Interviewer: The target is a cystatin domain-containing protein from Vibrio: MNKVWLVSLTAIATLAGCSQATQPEKDPASISPMCRTEALAGGWSVSELTPEAQQAVDTLLNQMNTASKLKEVNEIRTQVVNGINYAIEFTLENDEVWHAVVYRNLRGDYMIDSVAQRGKLCP

The starting nanobody, numbered sequentially, is: QVQLQESGGGLVQPGGSLRLSCAASGSISNFFAFGWYRQAPGKQREQVATIYSGGNTDYADSVKGRFTISRDNAKNTVYLQMNSLKPEDTAVYYCNARGLRKNRRVEDSWGQGTQVTVSS

A model of the two together, with the target as the first chain:
Amino acid sequence: MNKVWLVSLTAIATLAGCSQATQPEKDPASISPMCRTEALAGGWSVSELTPEAQQAVDTLLNQMNTASKLKEVNEIRTQVVNGINYAIEFTLENDEVWHAVVYRNLRGDYMIDSVAQRGKLCP
Amino acid sequence: QVQLQESGGGLVQPGGSLRLSCAASGSISNFFAFGWYRQAPGKQREQVATIYSGGNTDYADSVKGRFTISRDNAKNTVYLQMNSLKPEDTAVYYCNARGLRKNRRVEDSWGQGTQVTVSS
Repeated sequence: MNKVWLVSLTAIATLAGCSQATQPEKDPASISPMCRTEALAGGWSVSELTPEAQQAVDTLLNQMNTASKLKEVNEIRTQVVNGINYAIEFTLENDEVWHAVVYRNLRGDYMIDSVAQRGKLCP
Repeated sequence: QVQLQESGGGLVQPGGSLRLSCAASGSISNFFAFGWYRQAPGKQREQVATIYSGGNTDYADSVKGRFTISRDNAKNTVYLQMNSLKPEDTAVYYCNARGLRKNRRVEDSWGQGTQVTVSS
């Protein structure tokens, strides 16, 4: 009955705990649709800083009421919907990076679609 | 190119009022904000008030309740109404326009400034 001690060598369980070696980079399928590079109907595309995109940026800044001023617009992406969505990554003068989505309807009215959040638009 | 011309500065007694004007001309499209900054002798230039194209405003704490920024789009003119002036408001006041360049970086355009002196 002293062989029960050998069963206590379930030190193997400790190795199972170590198998938490972090796992590999996410595959492309887990990337947000707005961050994909392929052009799809109704998908997101990288956009230039057009006058309409500049007005989307202005709408965003006007709504944020931030003490820190805009330093740079890093990237703009657009999605054609019933109107246009503008996904905007920007840097403030305090070097914080933020992103947000602004919606322009078919009448040309601009409104915030998502609250501005810290961090890059796309990893 | 945008050109900014300030006017309305001068000498005023404490408690008095002044209205500064900034006339904008040239290529004023693509500017998202206009504002007023000031610089007193020996100090850094500081923000006083900003008005965004959507109408929202932002003020330095030292001027809230005393100063009002406004915009007349028909005249392409930005105003700073300064009430209850104090000696500490003595400075050169500069008009500013903020826009985006093609490289997506913010560019500031400045006027030449107008002197405001608050003294008894």

Designer: All structures and outcomes here are computed predictions, not measurements.

Interviewer: What do F32K and L100W do?

Designer: In CDR1, Phe32 rests against target Asp58, Leu61 and Leu70; in CDR3, Leu100 meets target Leu49 and Val73. Predicted binding is much weaker, with no reliable pose. Charge or extra bulk may disrupt these largely hydrophobic contacts.

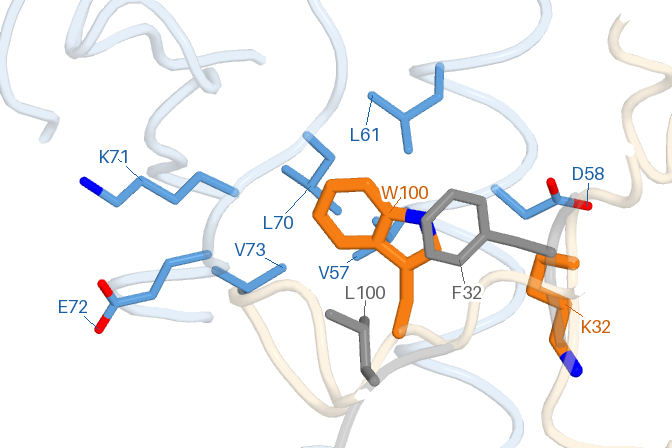
F32K and L100W overlaid on the parent's pose near target Leu61, Leu70 and Val73, with old side chains gray, new ones orange and target residues blue. Throughout, dashed lines are the polar contacts of just the one model drawn; a bond that most other predictions lack is treated as absent in the text.

Interviewer: And F32Y with G54L?

Designer: Phe32 is as before, and Gly54 in CDR2 grazes target Asn62. Predicted binding is much stronger, making this the parent. The pose shifts: Tyr32 retains target Leu61 and Leu70, while Leu54 covers Asp58, Thr59 and Asn62. Burying more of that helix plausibly helps, though neither edit is isolated.

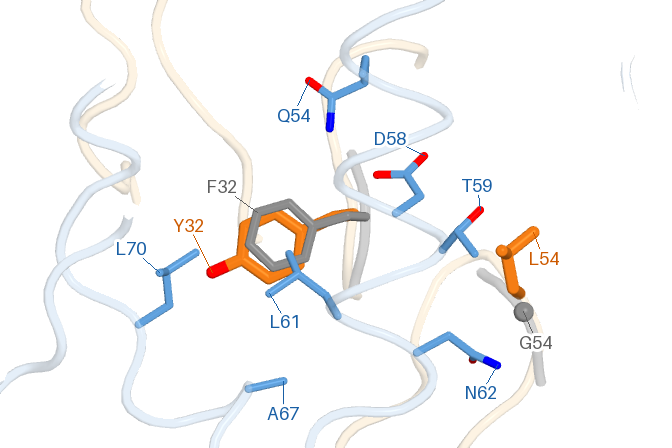
F32Y and G54L near target Asp58, Thr59, Leu61, Asn62 and Leu70.

Interviewer: What about Y52L?

Designer: Tyr52 contacts target Ala67 and hydrogen-bonds to Ser68's backbone. Predicted binding is about the same, so the parent stays. Leucine reaches target Asn62 and Ala67, perhaps offsetting the loss of that bond and of binder Gly55's bond to Asn62.

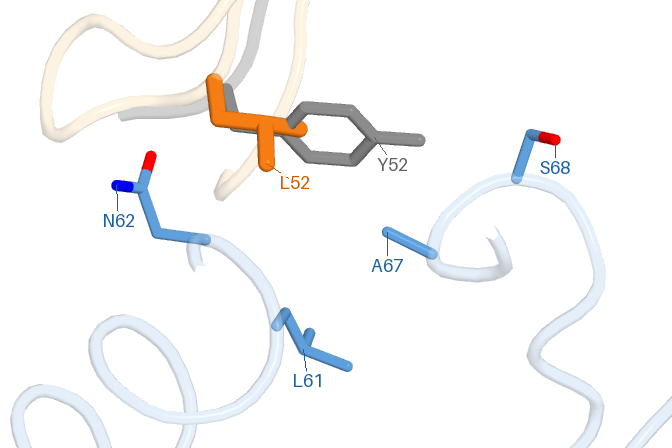
Y52L beside target Asn62, Ala67 and Ser68.

Interviewer: What happens with L100F?

Designer: Leu100 sits against target Leu49 and Val73. This edit alone leaves predicted binding far weaker and the placement uncertain. Phenylalanine and the earlier tryptophan are both hydrophobic, so size or shape is the likely problem.

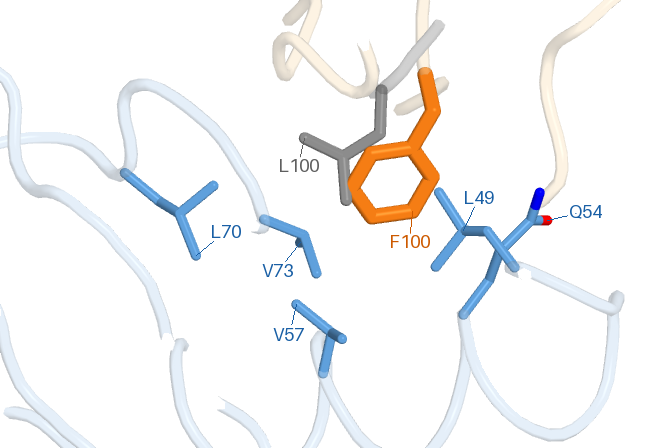
L100F near target Leu49 and Val73.

Interviewer: How about R98E and K102R in CDR3?

Designer: Arg98 hydrogen-bonds to the backbone of target Ser68; Lys102 has no lasting partner. The variant has much weaker predicted binding and no dependable pose. I suspect the charge reversal, since glutamate cannot donate that bond.

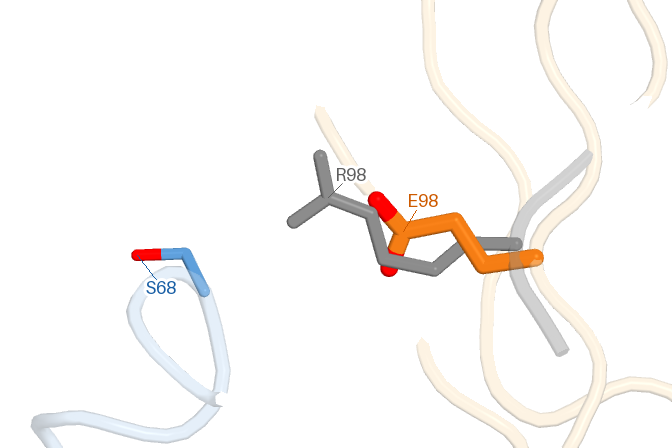
R98E overlaid on the parent's pose beside target Ser68.

Interviewer: And the binder edits D58N and R104G?

Designer: Binder Asp58 brushes target Ser68. Arg104 lies against target Leu49, Val73 and Ile76, hydrogen-bonding to the backbone at Val73 and Asn74. Predicted binding is far weaker, without a settled pose. Both edits remove a charge, but their effects cannot be separated.

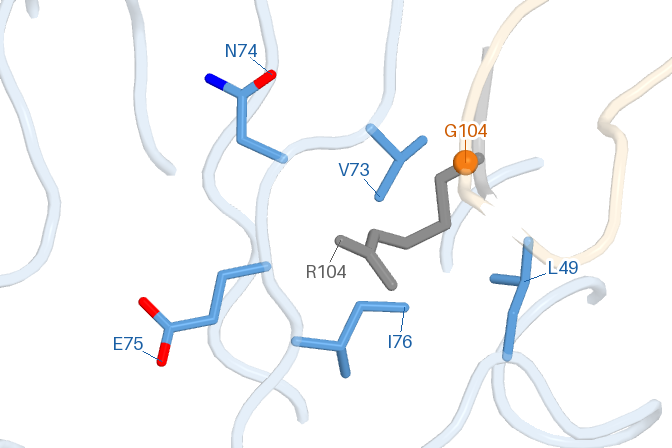
R104G near target Leu49, Val73, Asn74 and Ile76.

Interviewer: What of N30I, Y32I, L54S and R105E?

Designer: Asn30 skims target Gln54, Tyr32 meets Leu61 and Leu70, Leu54 covers the helix, and Arg105 forms a salt bridge with Glu72. Together they make predicted binding much weaker, leaving no trustworthy pose. Glutamate facing target Glu72 could be repelled, and serine offers less packing surface.

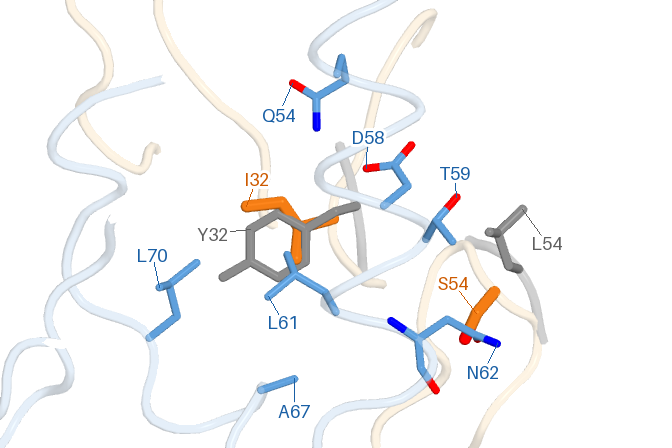
L54S and Y32I overlaid on the parent's pose near target Asp58, Leu61, Asn62 and Leu70.

Interviewer: How do Y52F and L54F fare?

Designer: Tyr52 engages target Ala67 and Ser68; Leu54 engages Asp58, Thr59 and Asn62. Predicted binding is much weaker. Both rings make contact, Phe54 even reaching target Gln55, but binder Gly55 and Asn56 lose backbone hydrogen bonds to Asn62. The bulkier Phe54 may displace the loop.

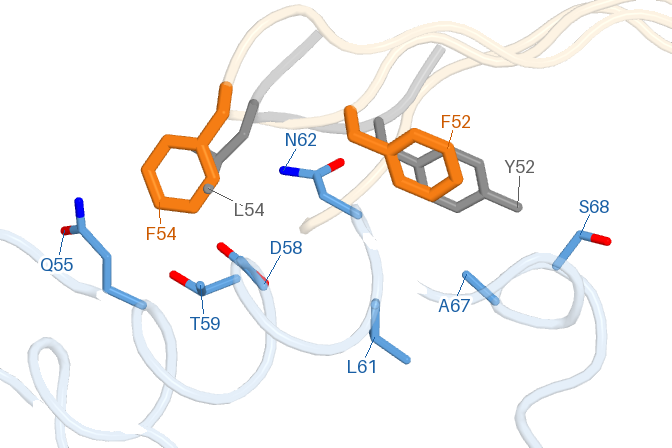
L54F and Y52F near target Gln55, Asn62 and Ala67.

Interviewer: And Y32W, L54V, N56L and R104L?

Designer: Tyr32 and Leu54 lie along the target helix, Asn56 hydrogen-bonds with its Asn62, and Arg104 holds the stretch around Val73. No convincing pose emerges, and predicted binding is far weaker. Too many contacts are at stake to single out a cause.

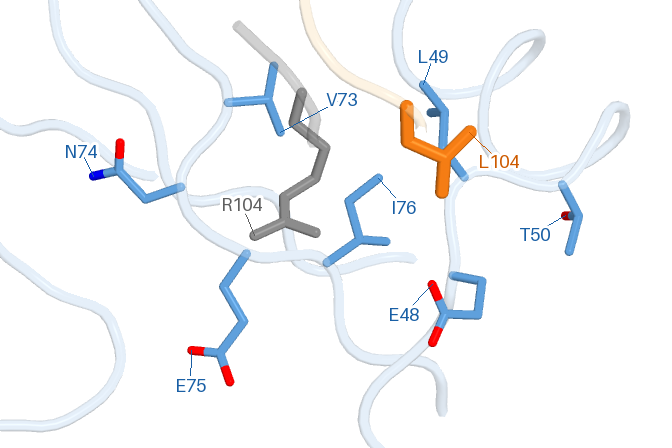
R104L overlaid on the parent's pose near target Leu49, Val73 and Ile76.

Interviewer: What does F31Y do?

Designer: Phe31 in CDR1 has no consistent target contact. Predicted binding is essentially unchanged, and the parent stays. Tyrosine finds no partner either, so its hydroxyl probably adds nothing.

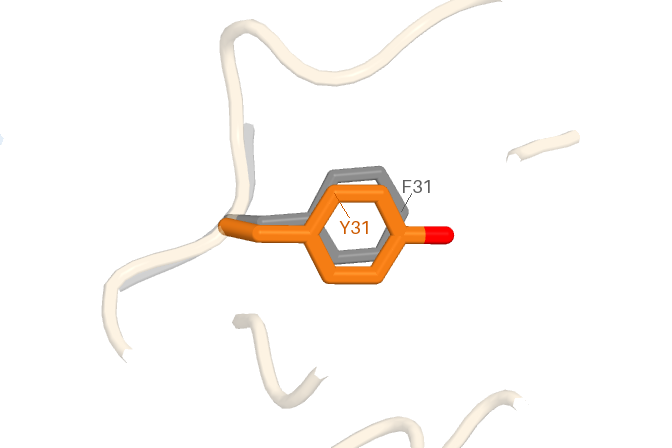
F31Y, with no target residue close enough to draw.

Interviewer: And R98E alone?

Designer: It replaces the arginine bonded to target Ser68's backbone. Predicted binding is again much weaker, with the pose unresolved. This edit suffices to explain the earlier result with K102R, and suggests the site needs arginine's reach, hydrogen bonding or charge.

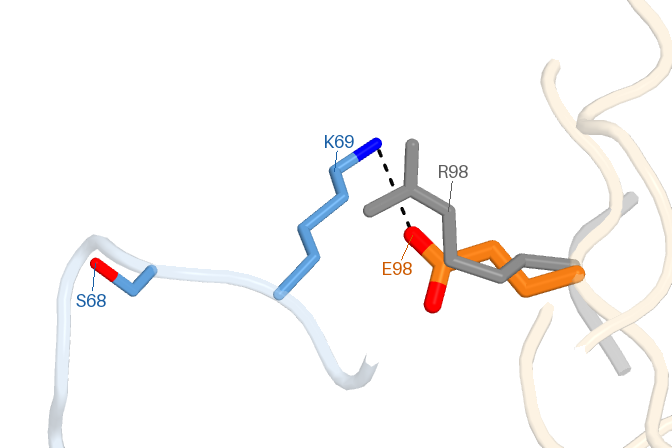
R98E beside target Ser68 and Lys69.

Interviewer: What about L54F with R104S?

Designer: Leu54 covers target Asp58, Thr59 and Asn62, while Arg104 spans Leu49, Val73 and Ile76. The pair gives far weaker predicted binding and no credible pose. Phe54 again falls under suspicion, though it is never tested alone.

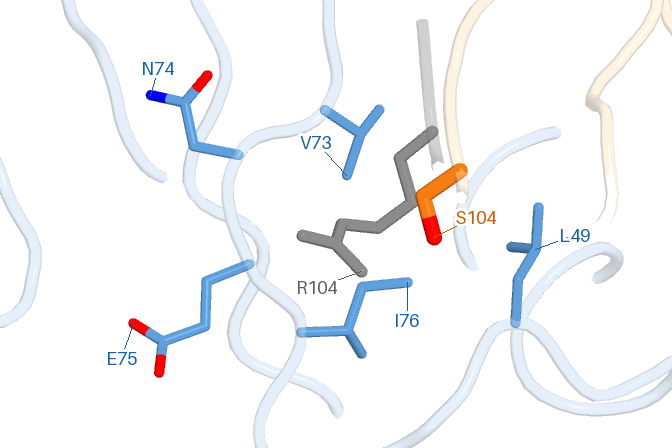
R104S overlaid on the parent's pose near target Leu49, Val73 and Ile76.

Interviewer: And L54M with R105Y?

Designer: Leu54 has those same helix contacts, and Arg105 pairs with target Glu72. Predicted binding is much weaker, with no clear placement. Tyrosine cannot form the salt bridge, and flexible methionine may fit less snugly.

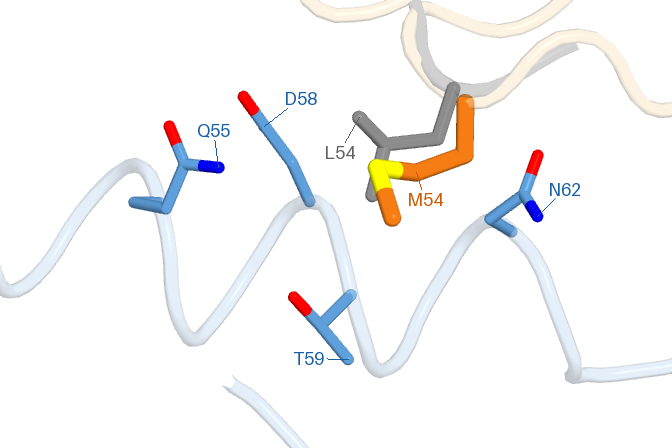
L54M overlaid on the parent's pose near target Asp58, Thr59 and Asn62.

Interviewer: What comes of S53K, K102R, R104G and D108E?

Designer: Ser53 only brushes target Asp58, Lys102 and Asp108 lack steady partners, and Arg104 grips the Val73 region. Predicted binding is stronger, and this becomes the parent. Lys53 forms a salt bridge with target Asp58, and Glu108 with Lys69, while Arg102 grazes Leu49. Gly104 keeps the backbone bond to target Val73, so arginine is dispensable in this setting. The new charge pairs may compensate, but no edit earns individual credit.

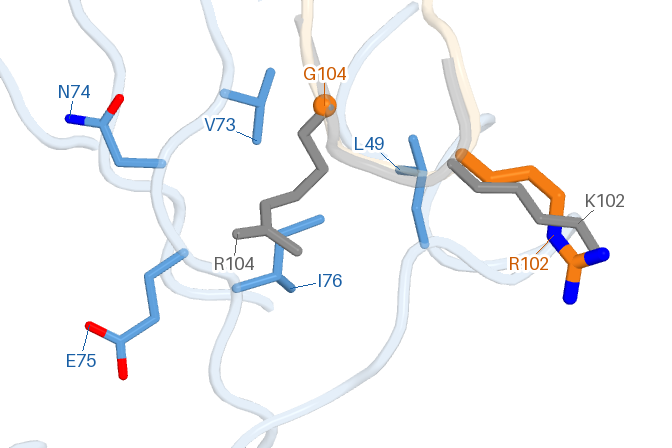
R104G and K102R near target Leu49, Val73 and Ile76.

Interviewer: And Y32I by itself?

Designer: Tyr32 leans on target Leu61 and Leu70. The edit makes predicted binding stronger and is carried into the parent. Ile32 keeps only Leu61, but binder Asn30 now meets target Gln54, and Gln47 and Thr50 engage Lys69, replacing Tyr37's bond there. The smaller side chain may let the binder settle differently. Its earlier poor showing probably reflects the accompanying edits or the different parent.

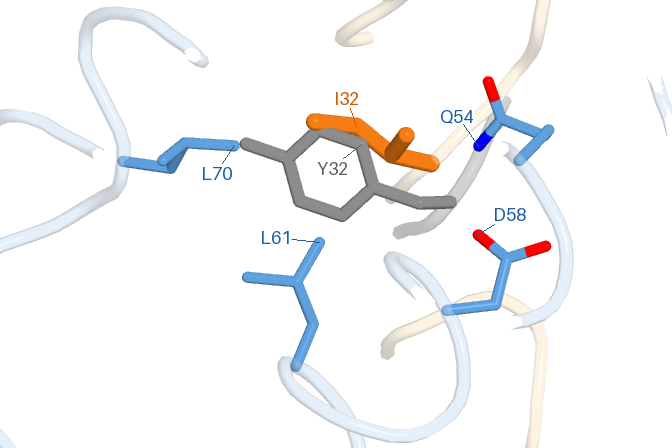
Y32I near target Gln54, Leu61 and Leu70.

Interviewer: What about N30V, G55L, R105Y and V106L?

Designer: Asn30 touches target Gln54, Gly55's backbone bonds to Asn62, and Arg105 pairs with Glu72. Val106 contacts target Leu70 and bonds to Lys71 backbone to backbone. Predicted binding is far weaker, and no firm pose remains. The salt bridge is again forfeited, and leucine may strain the loop at Gly55.

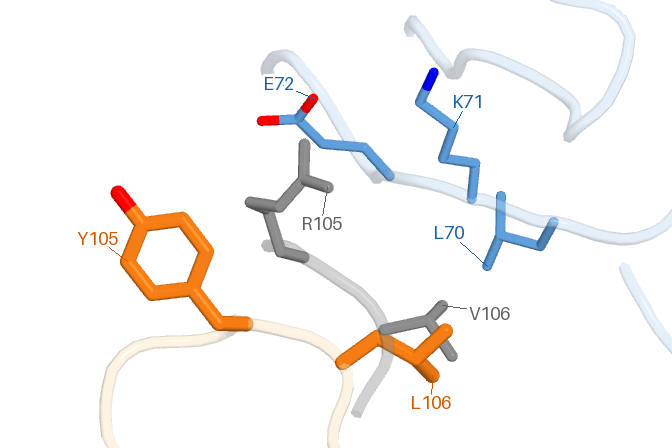
V106L and R105Y overlaid on the parent's pose near target Leu70, Lys71 and Glu72.

Interviewer: And N30Y, N56I, R101Q and R105N?

Designer: Asn30 meets target Gln54, Asn56 bonds with Asn62, Arg101 skims Leu49, and Arg105 pairs with Glu72. Here predicted binding is weaker. Tyr30, Gln101 and Asn105 make only glancing contact, and Ile56 keeps its backbone bond but loses the side-chain one. The salt bridges to target Glu72 and from binder Asp58 to target Lys69 disappear. These polar losses probably contribute.

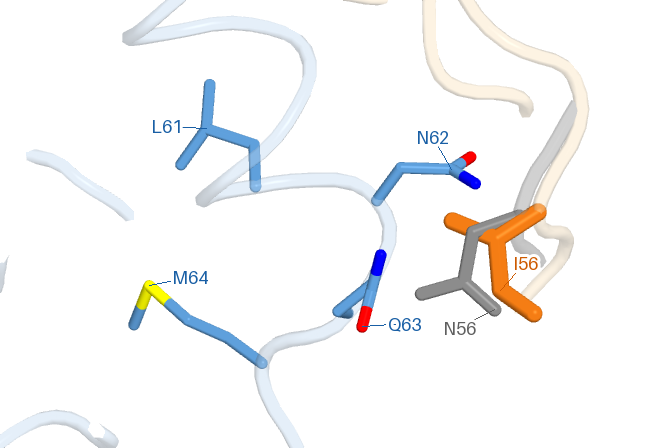
N56I near target Leu61, Asn62 and Gln63.

Interviewer: Which design is best overall?

Designer: The one carrying F32I, S53K, G54L, K102R, R104G and D108E. Its modelled interface is confident, and predicted binding is much stronger than at the start. Its sequence is: QVQLQESGGGLVQPGGSLRLSCAASGSISNFIAFGWYRQAPGKQREQVATIYKLGNTDYADSVKGRFTISRDNAKNTVYLQMNSLKPEDTAVYYCNARGLRRNGRVEESWGQGTQVTVSS

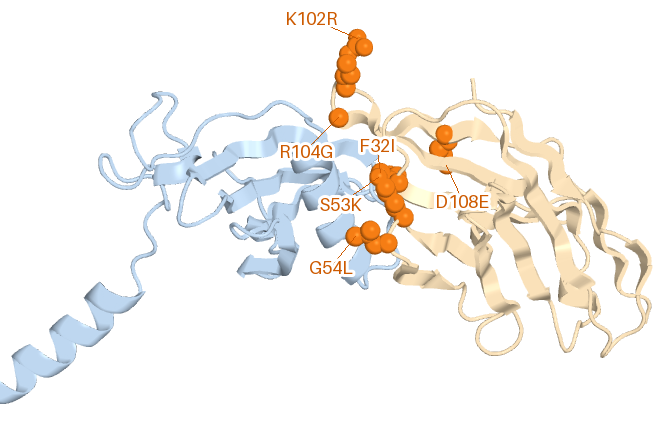
The final complex, with the target pale blue, the binder pale orange and side chains that differ from the start as orange spheres.

Interviewer: What does this target want from a binder?

Designer: Along the target helix, the predictions favor compact hydrophobic side chains: Ile32 against Leu61, and Leu54 against Asp58 and Asn62. Binder Gly55 and Asn56 add hydrogen bonds to Asn62. At the target strand, they favor Leu100 against Leu49 and Val73, with backbone bonds from Gly104 to Val73 and Val106 to Lys71.

Complementary charges surround these contacts: binder Lys53, Arg98, Arg105 and Asp58 pair with target Asp58, Glu93, Glu72 and Lys69, respectively. Glu108 ends up near the like-charged target Glu93, so its value is uncertain.

The clearest things to avoid are an aromatic ring at binder position 100 and an acid at 98. Replacing Leu54 or Arg105 also always accompanies weaker predicted binding, though only in combination with other edits.